Engineer: The target is a bacterial CBS domain-containing protein: MSVQHILAEKGGDVVTIAPDRTLAEAAHLLAERRIGAVIVSEGSRAVAGILSERDIVRALARGGAAALDHPVSRHMTAEVVTCTPDIVIVEVMELMTRGKFRHVPVVQGGRLIGIVSIGDIVKRRLAEVETEQQALREYITS

The starting minibinder is: MKSYREEFQELEEKLDDAYEDFLKSGMKSKEAYEKFQEASVKALEKLAEMLENGDFSDFDDEQ

Predicted structure:
Amino acid sequence: MSVQHILAEKGGDVVTIAPDRTLAEAAHLLAERRIGAVIVSEGSRAVAGILSERDIVRALARGGAAALDHPVSRHMTAEVVTCTPDIVIVEVMELMTRGKFRHVPVVQGGRLIGIVSIGDIVKRRLAEVETEQQALREYITS
Amino acid sequence: MKSYREEFQELEEKLDDAYEDFLKSGMKSKEAYEKFQEASVKALEKLAEMLENGDFSDFDDEQ
């Protein structure tokens, strides 16, 4: 099963934020959409970085409330590991485990088309296993 | 009394610890994933609360 199937099920909208927006704006966006990360994009569909709730929490832990006025670009991860929609779920799980990534942008032809979270992967895995055996024991949702 | 800095330091640590535990389970422990998910929700709720309550106003007591 590939990442393309996950994107089709969760919907095609990709949540992005411009790098010059503030961490406060990012925090509101994450909370409103109930997501753990946003893609940072300069409007060209190129991935400039990724900003997660963990990045915001870390910024507050180190810099206090003043960090919320900082631009997203200051706290984002700029060297983002991406994947293509053809990648199989097991390979994405390996990427996330090795790099301790919680989110991976999906890019096709240089264009951002989605994002996959650890929760998305686990939800798919649980659905597959649940069909083949009794109740799922390791129940993980996002 | 915990300062906001201390609260966010604790949230960061709990998020990291819960995710590490989940990864060590091979992504199979429902309990470990639920702890990570709970930590993530708490972090987002705390952020939203601070933003709504104006705790970051430039004129707070500089906590």

Analyst: Every structure and outcome here is a computed prediction, not a laboratory measurement.

Engineer: Is the candidate with binder substitution F8P predicted to bind more tightly or more loosely than the start?

Analyst: More loosely. Neither design docks reliably, so there are no contacts to compare. Position 8 lies in the binder's first helix, which proline may disrupt because it lacks a backbone amide hydrogen.

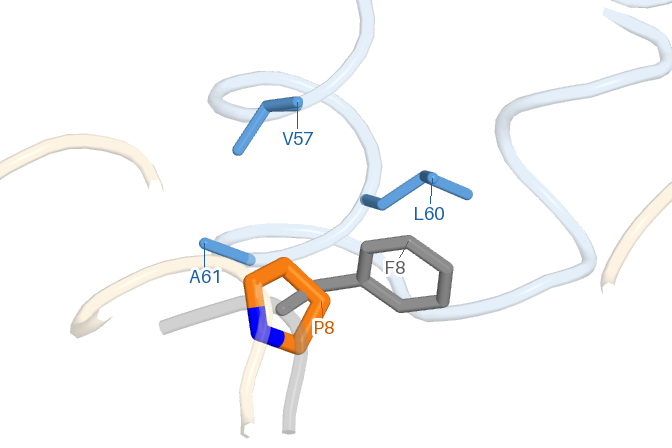
F8P near target V57, L60 and A61, with the old side chain gray, the new one orange and target residues blue. Each close-up shows one of several predicted models, with close polar atoms joined by dashes; only those that persist from model to model count as bonds in the text.

Engineer: What affinity change is expected for M27R?

Analyst: A decrease. The loop between the binder's helices trades a hydrophobic side chain for a positive charge, but the binding mode remains too uncertain to explain the loss.

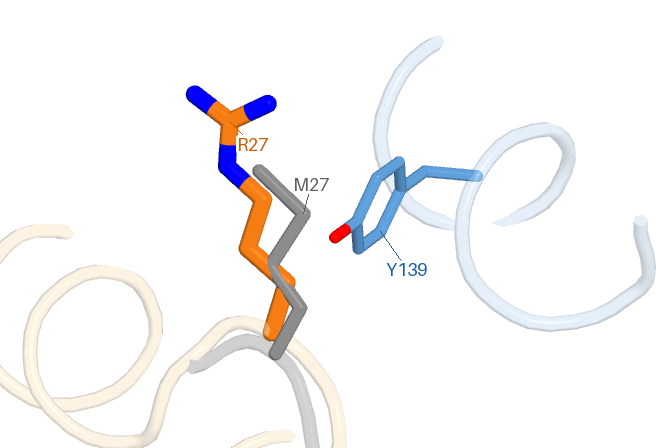
M27R near target Y139, with the old binder overlaid on the new pose.

Engineer: Is predicted binding diminished with F8M/Y19L/K30F?

Analyst: No, it is about the same. Two aromatic residues in the first helix become aliphatic and a lysine in the second becomes aromatic, with still no dependable placement on the target. The start remains the parent, the design each substitution is made on.

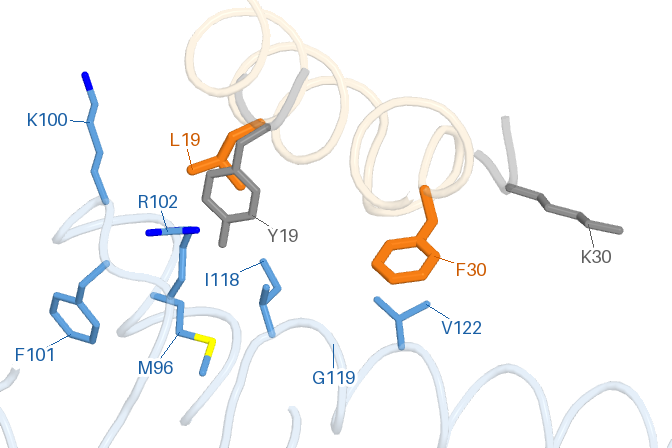
Y19L and K30F with target M96, K100, F101, R102, I118, G119 and V122.

Engineer: True or false: K30W is predicted to favor binding.

Analyst: False; it is predicted to disfavor it. A bulky ring replaces the charged side chain in the second helix, and no trustworthy contacts show why that hurts.

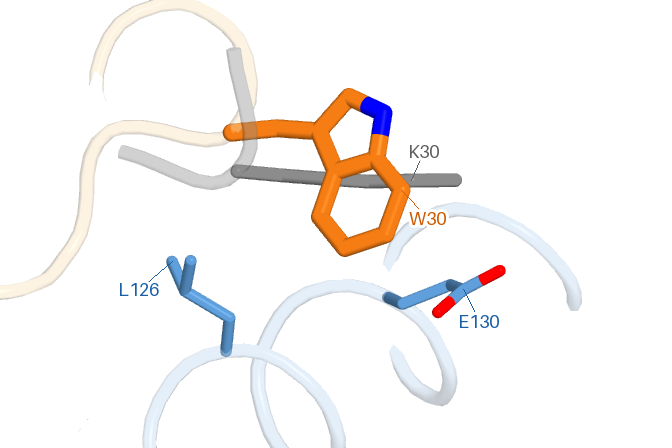
K30W near target L126 and E130, with the old binder overlaid on the new pose.

Engineer: Is modelled binding gained or reduced with Y19F?

Analyst: Gained, by a large margin. The binder now takes a defined position, with F19 in its first helix resting against target K100, R102 and I118. Only a hydroxyl is removed, which suggests that isoleucine and the hydrocarbon stems of the two basic residues prefer a wholly nonpolar ring. This candidate becomes the parent.

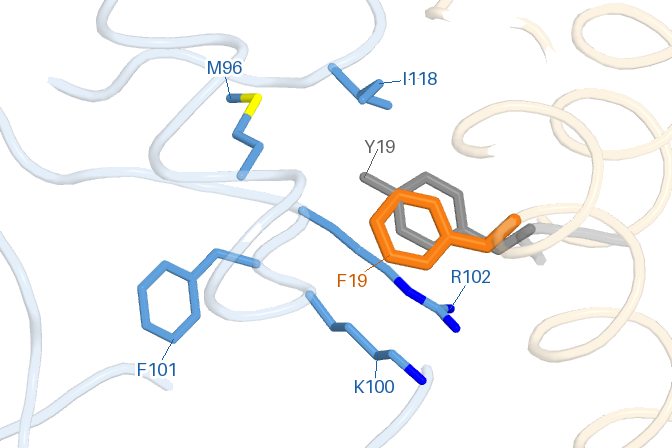
Y19F among target M96, K100, F101, R102 and I118.

Engineer: Relative to that parent, is S40E a tighter or looser predicted binder?

Analyst: Looser. S40, in the second helix, hydrogen-bonds to target E53, whereas glutamate only grazes target G36 and H103. A longer, negative side chain probably fits poorly beside that acid. The first helix also rearranges its contacts: binder R5 loses its bond to target R62, and binder F8 leaves target L60 and A61.

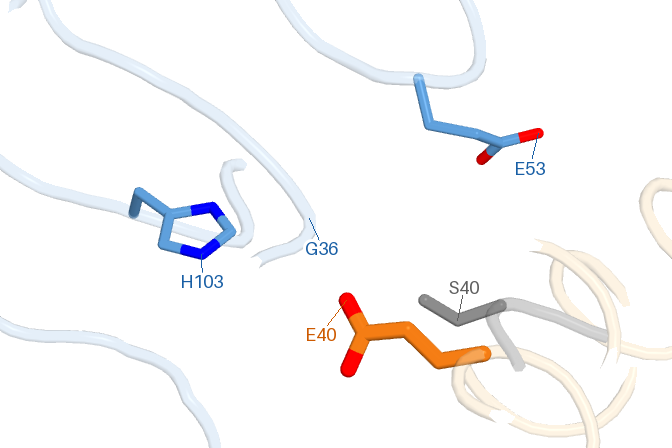
S40E with target G36, E53 and H103.

Engineer: What is the expected affinity change for F36M?

Analyst: None to speak of. F36, in the second helix, lies against target R102 and I118. Methionine keeps only the I118 contact, while binder L15 picks up target V57. A flexible hydrophobe seems adequate here, but the parent keeps phenylalanine.

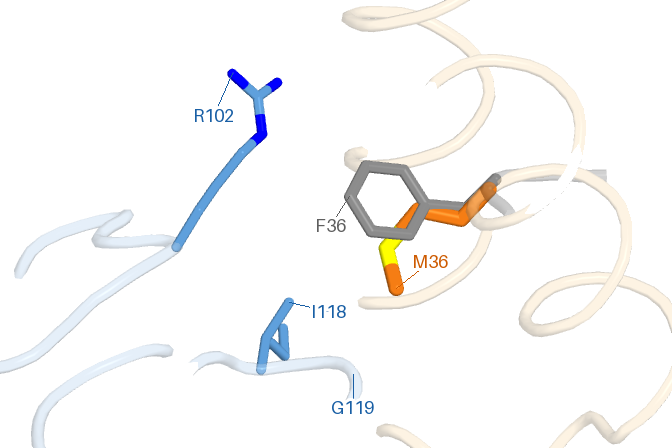
F36M with target R102, I118 and G119.

Engineer: Does E12L diminish computed binding?

Analyst: No, it is essentially undiminished. E12, in the first helix, forms salt bridges with target R54, R58 and R62. Leucine gives these up but lies against R54 and R58, while binder Q9 and L23 lose contacts. Nonpolar packing may compensate, since exposed salt bridges often yield little net energy. E12 stays.

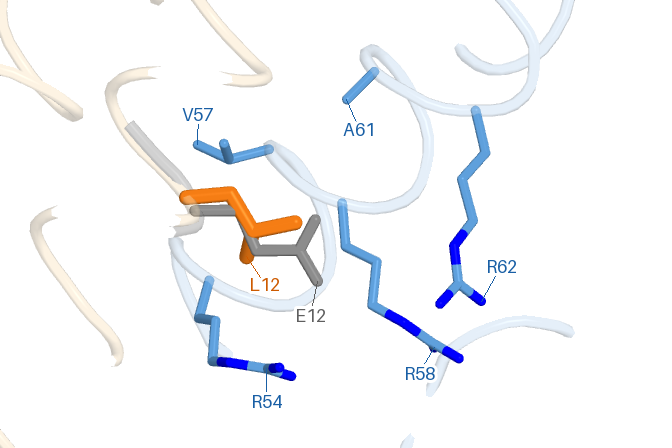
E12L with target R54, V57, R58, A61 and R62.

Engineer: True or false: D16A would favor binding in the predictions.

Analyst: False; it would strongly disfavor it. D16, one helical turn beyond E12, pairs with target R54 and R102, and with alanine the binder no longer docks reliably. This acid appears to be an anchor, so the parent retains it.

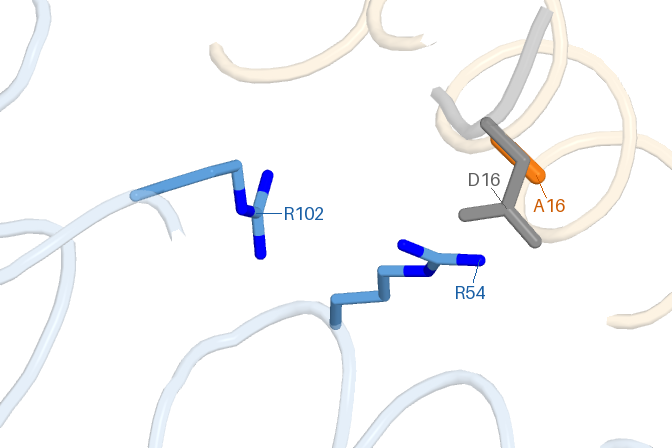
D16A with target R54 and R102.

Engineer: Is predicted binding gained or reduced with M50L?

Analyst: Gained. Both side chains reach from the second helix to target L60 and L68. Leucine is less flexible and may fit this nonpolar patch at a lower entropic cost. A close approach between the positive charges of binder K28 and target R125 also disappears. M50L joins Y19F in the parent.

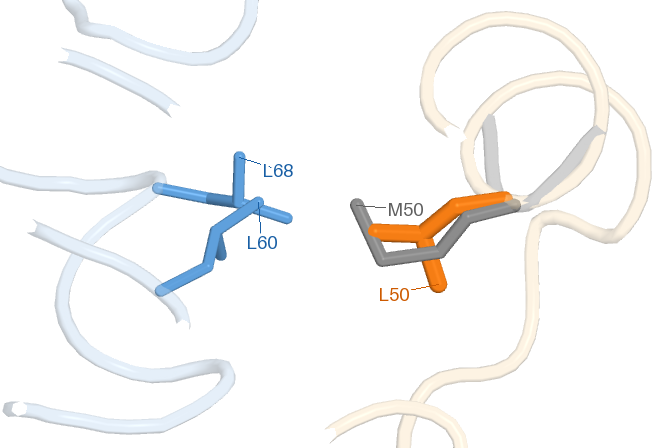
M50L with target L60 and L68.

Engineer: Does E38R make a tighter or looser binder, as modelled?

Analyst: Neither; it roughly matches the parent. Neither residue at this second-helix position keeps a lasting contact with the target, which probably explains why reversing the charge matters so little. It is not carried forward.

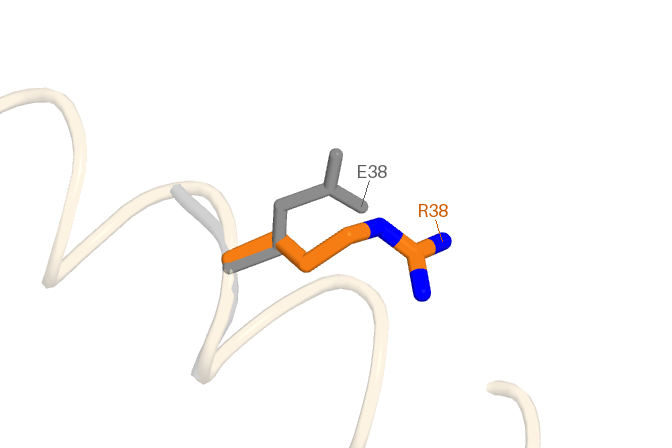
E38R, with no target residue near enough to draw.

Engineer: What change in affinity is expected from L11M?

Analyst: A decrease. Either residue in the first helix only brushes target V57, so the local contacts do not explain it. Elsewhere, binder M27 and K28 come up against target R125, and renewed repulsion between lysine and arginine may contribute.

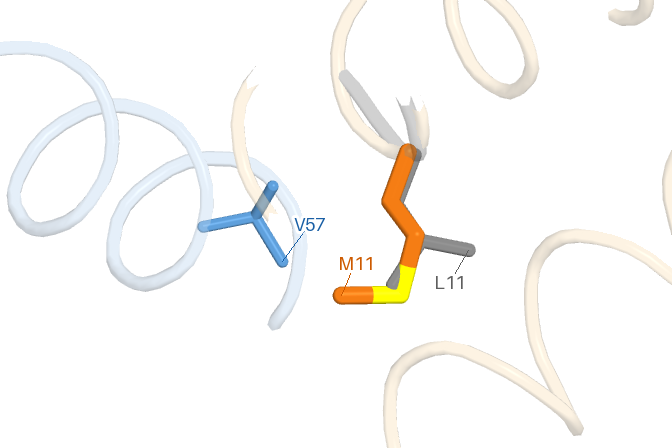
L11M beside target V57.

Engineer: Is predicted binding diminished with L15R?

Analyst: Yes, greatly. L15, in the first helix, leans against target R54, and the candidate has no reliable binding mode. Arginine would put a positive charge against an already arginine-rich surface, so repulsion is a plausible cause.

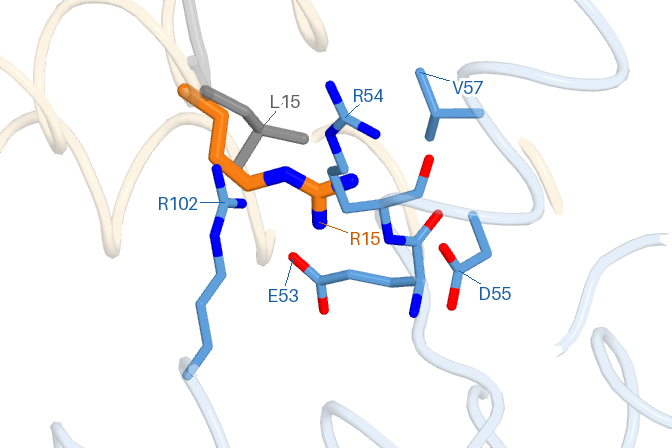
L15R overlaid on the earlier design's pose, with target E53, R54, D55, V57 and R102.

Engineer: True or false: L15Y/F19Y/L50M is expected to favor binding.

Analyst: False; it is expected to disfavor it heavily, and the docking becomes uncertain. The candidate undoes both accepted substitutions and enlarges the residue facing target R54. The restored hydroxyl at binder position 19 is a suspect, given Y19F, but this candidate cannot separate the three effects.

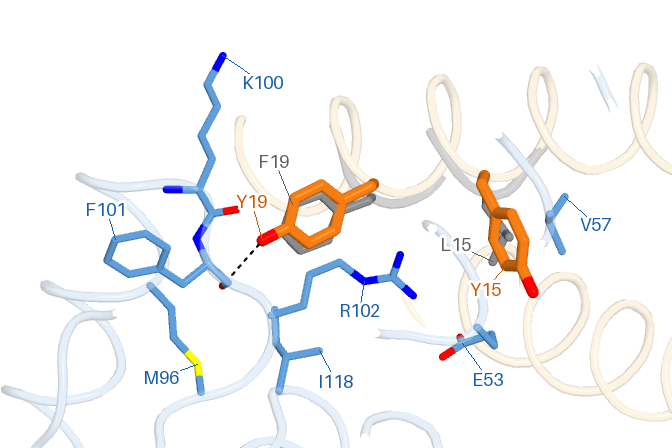
F19Y and L15Y with target E53, V57, M96, K100, F101, R102 and I118.

Engineer: Is computed binding gained or reduced with F19Q?

Analyst: Sharply reduced. Glutamine still touches target I118, and it hydrogen-bonds to target R102 and the backbone of M96 and F101. But the ring's packing against K100 and R102 is gone, and the binder shifts, losing contacts made by its R5 and F8. The new hydrogen bonds apparently cannot replace a well-seated nonpolar ring.

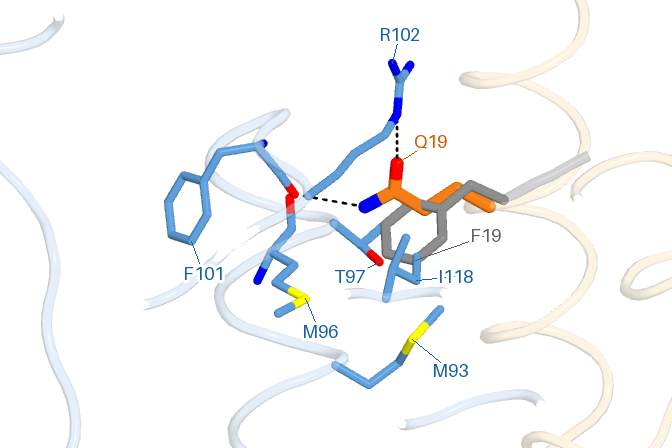
F19Q with target M93, M96, T97, F101, R102 and I118, the old binder overlaid on the new pose.

Engineer: Is Y33F/E45D/F56Y predicted to be tighter or looser than the parent?

Analyst: Tighter. In the second helix, F33 covers target G119 and V122 as tyrosine does. D45 forms a salt bridge with target R34, where E45 has no steady partner, and binder L44 now meets R34 too. In a binder loop, Y56 keeps phenylalanine's contacts with target A65 and L68. The new bridge may help, but no substitution is tested alone. All three enter the parent.

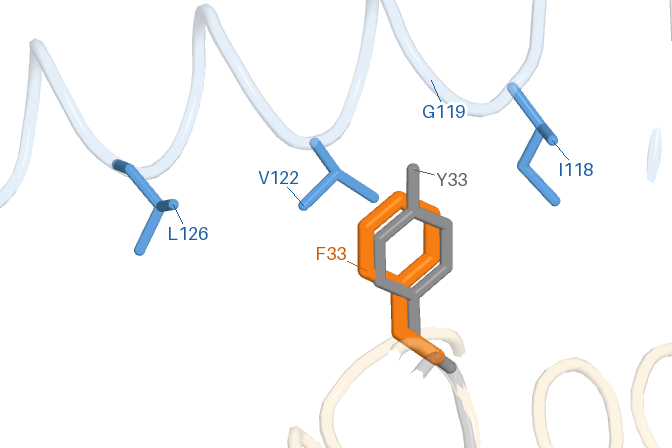
Y33F with target I118, G119, V122 and L126.

Engineer: What is the expected affinity change for R5K?

Analyst: A large decrease. R5, early in the first helix, hydrogen-bonds to the backbone of target A61 and R62, while lysine merely touches A61. Binder L15, L23 and L44 also lose contacts. Since the charge is unchanged, arginine's reach and its several hydrogen-bond donors are probably what matter. R5 stays.

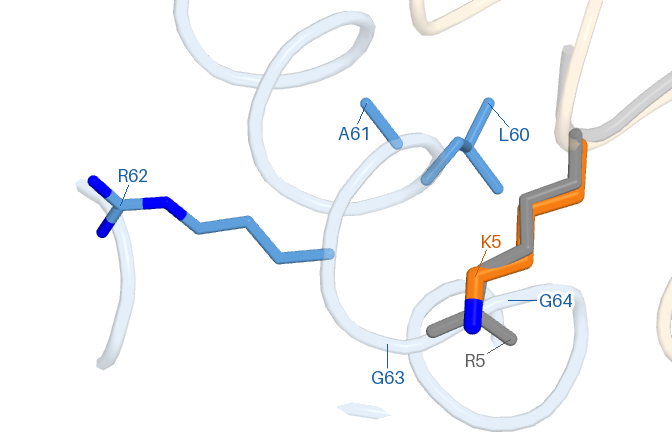
R5K with target L60, A61, R62, G63 and G64.

Engineer: Which design is best overall?

Analyst: The one carrying Y19F/Y33F/E45D/M50L/F56Y, with a confidently modelled interface and far better predicted binding than the start: MKSYREEFQELEEKLDDAFEDFLKSGMKSKEAFEKFQEASVKALDKLAELLENGDYSDFDDEQ

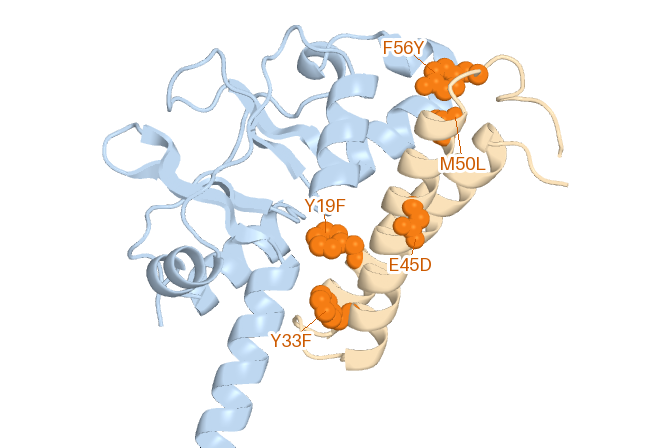
The final complex, with the target pale blue, the binder pale orange and side chains that differ from the start as orange spheres.

Engineer: What does this target want from a binder?

Analyst: The predictions favor nonpolar packing held in place by a few specific polar contacts. On the binder's first helix, they favor phenylalanine at 19 against target K100, R102 and I118, aspartate at 16 and leucine at 15 by target R54, and arginine at 5 for the backbone of target A61 and R62.

On the second helix, they favor a small hydrogen-bonding serine at 40 for target E53 and leucine at 50 against target L60. Binder F33, D45 and Y56 are favored as a set. Binder F22, L44, L47, L51 and F59 extend the hydrophobic face, though alternatives there are untested. There is latitude for leucine at 12, methionine at 36 and arginine at 38.

In the binder, the predictions argue against a polar group at 19, a positive charge at 15, glutamate at 40, proline at 8 and removing the acid at 16. Even the conservative R5K and L11M weaken predicted binding.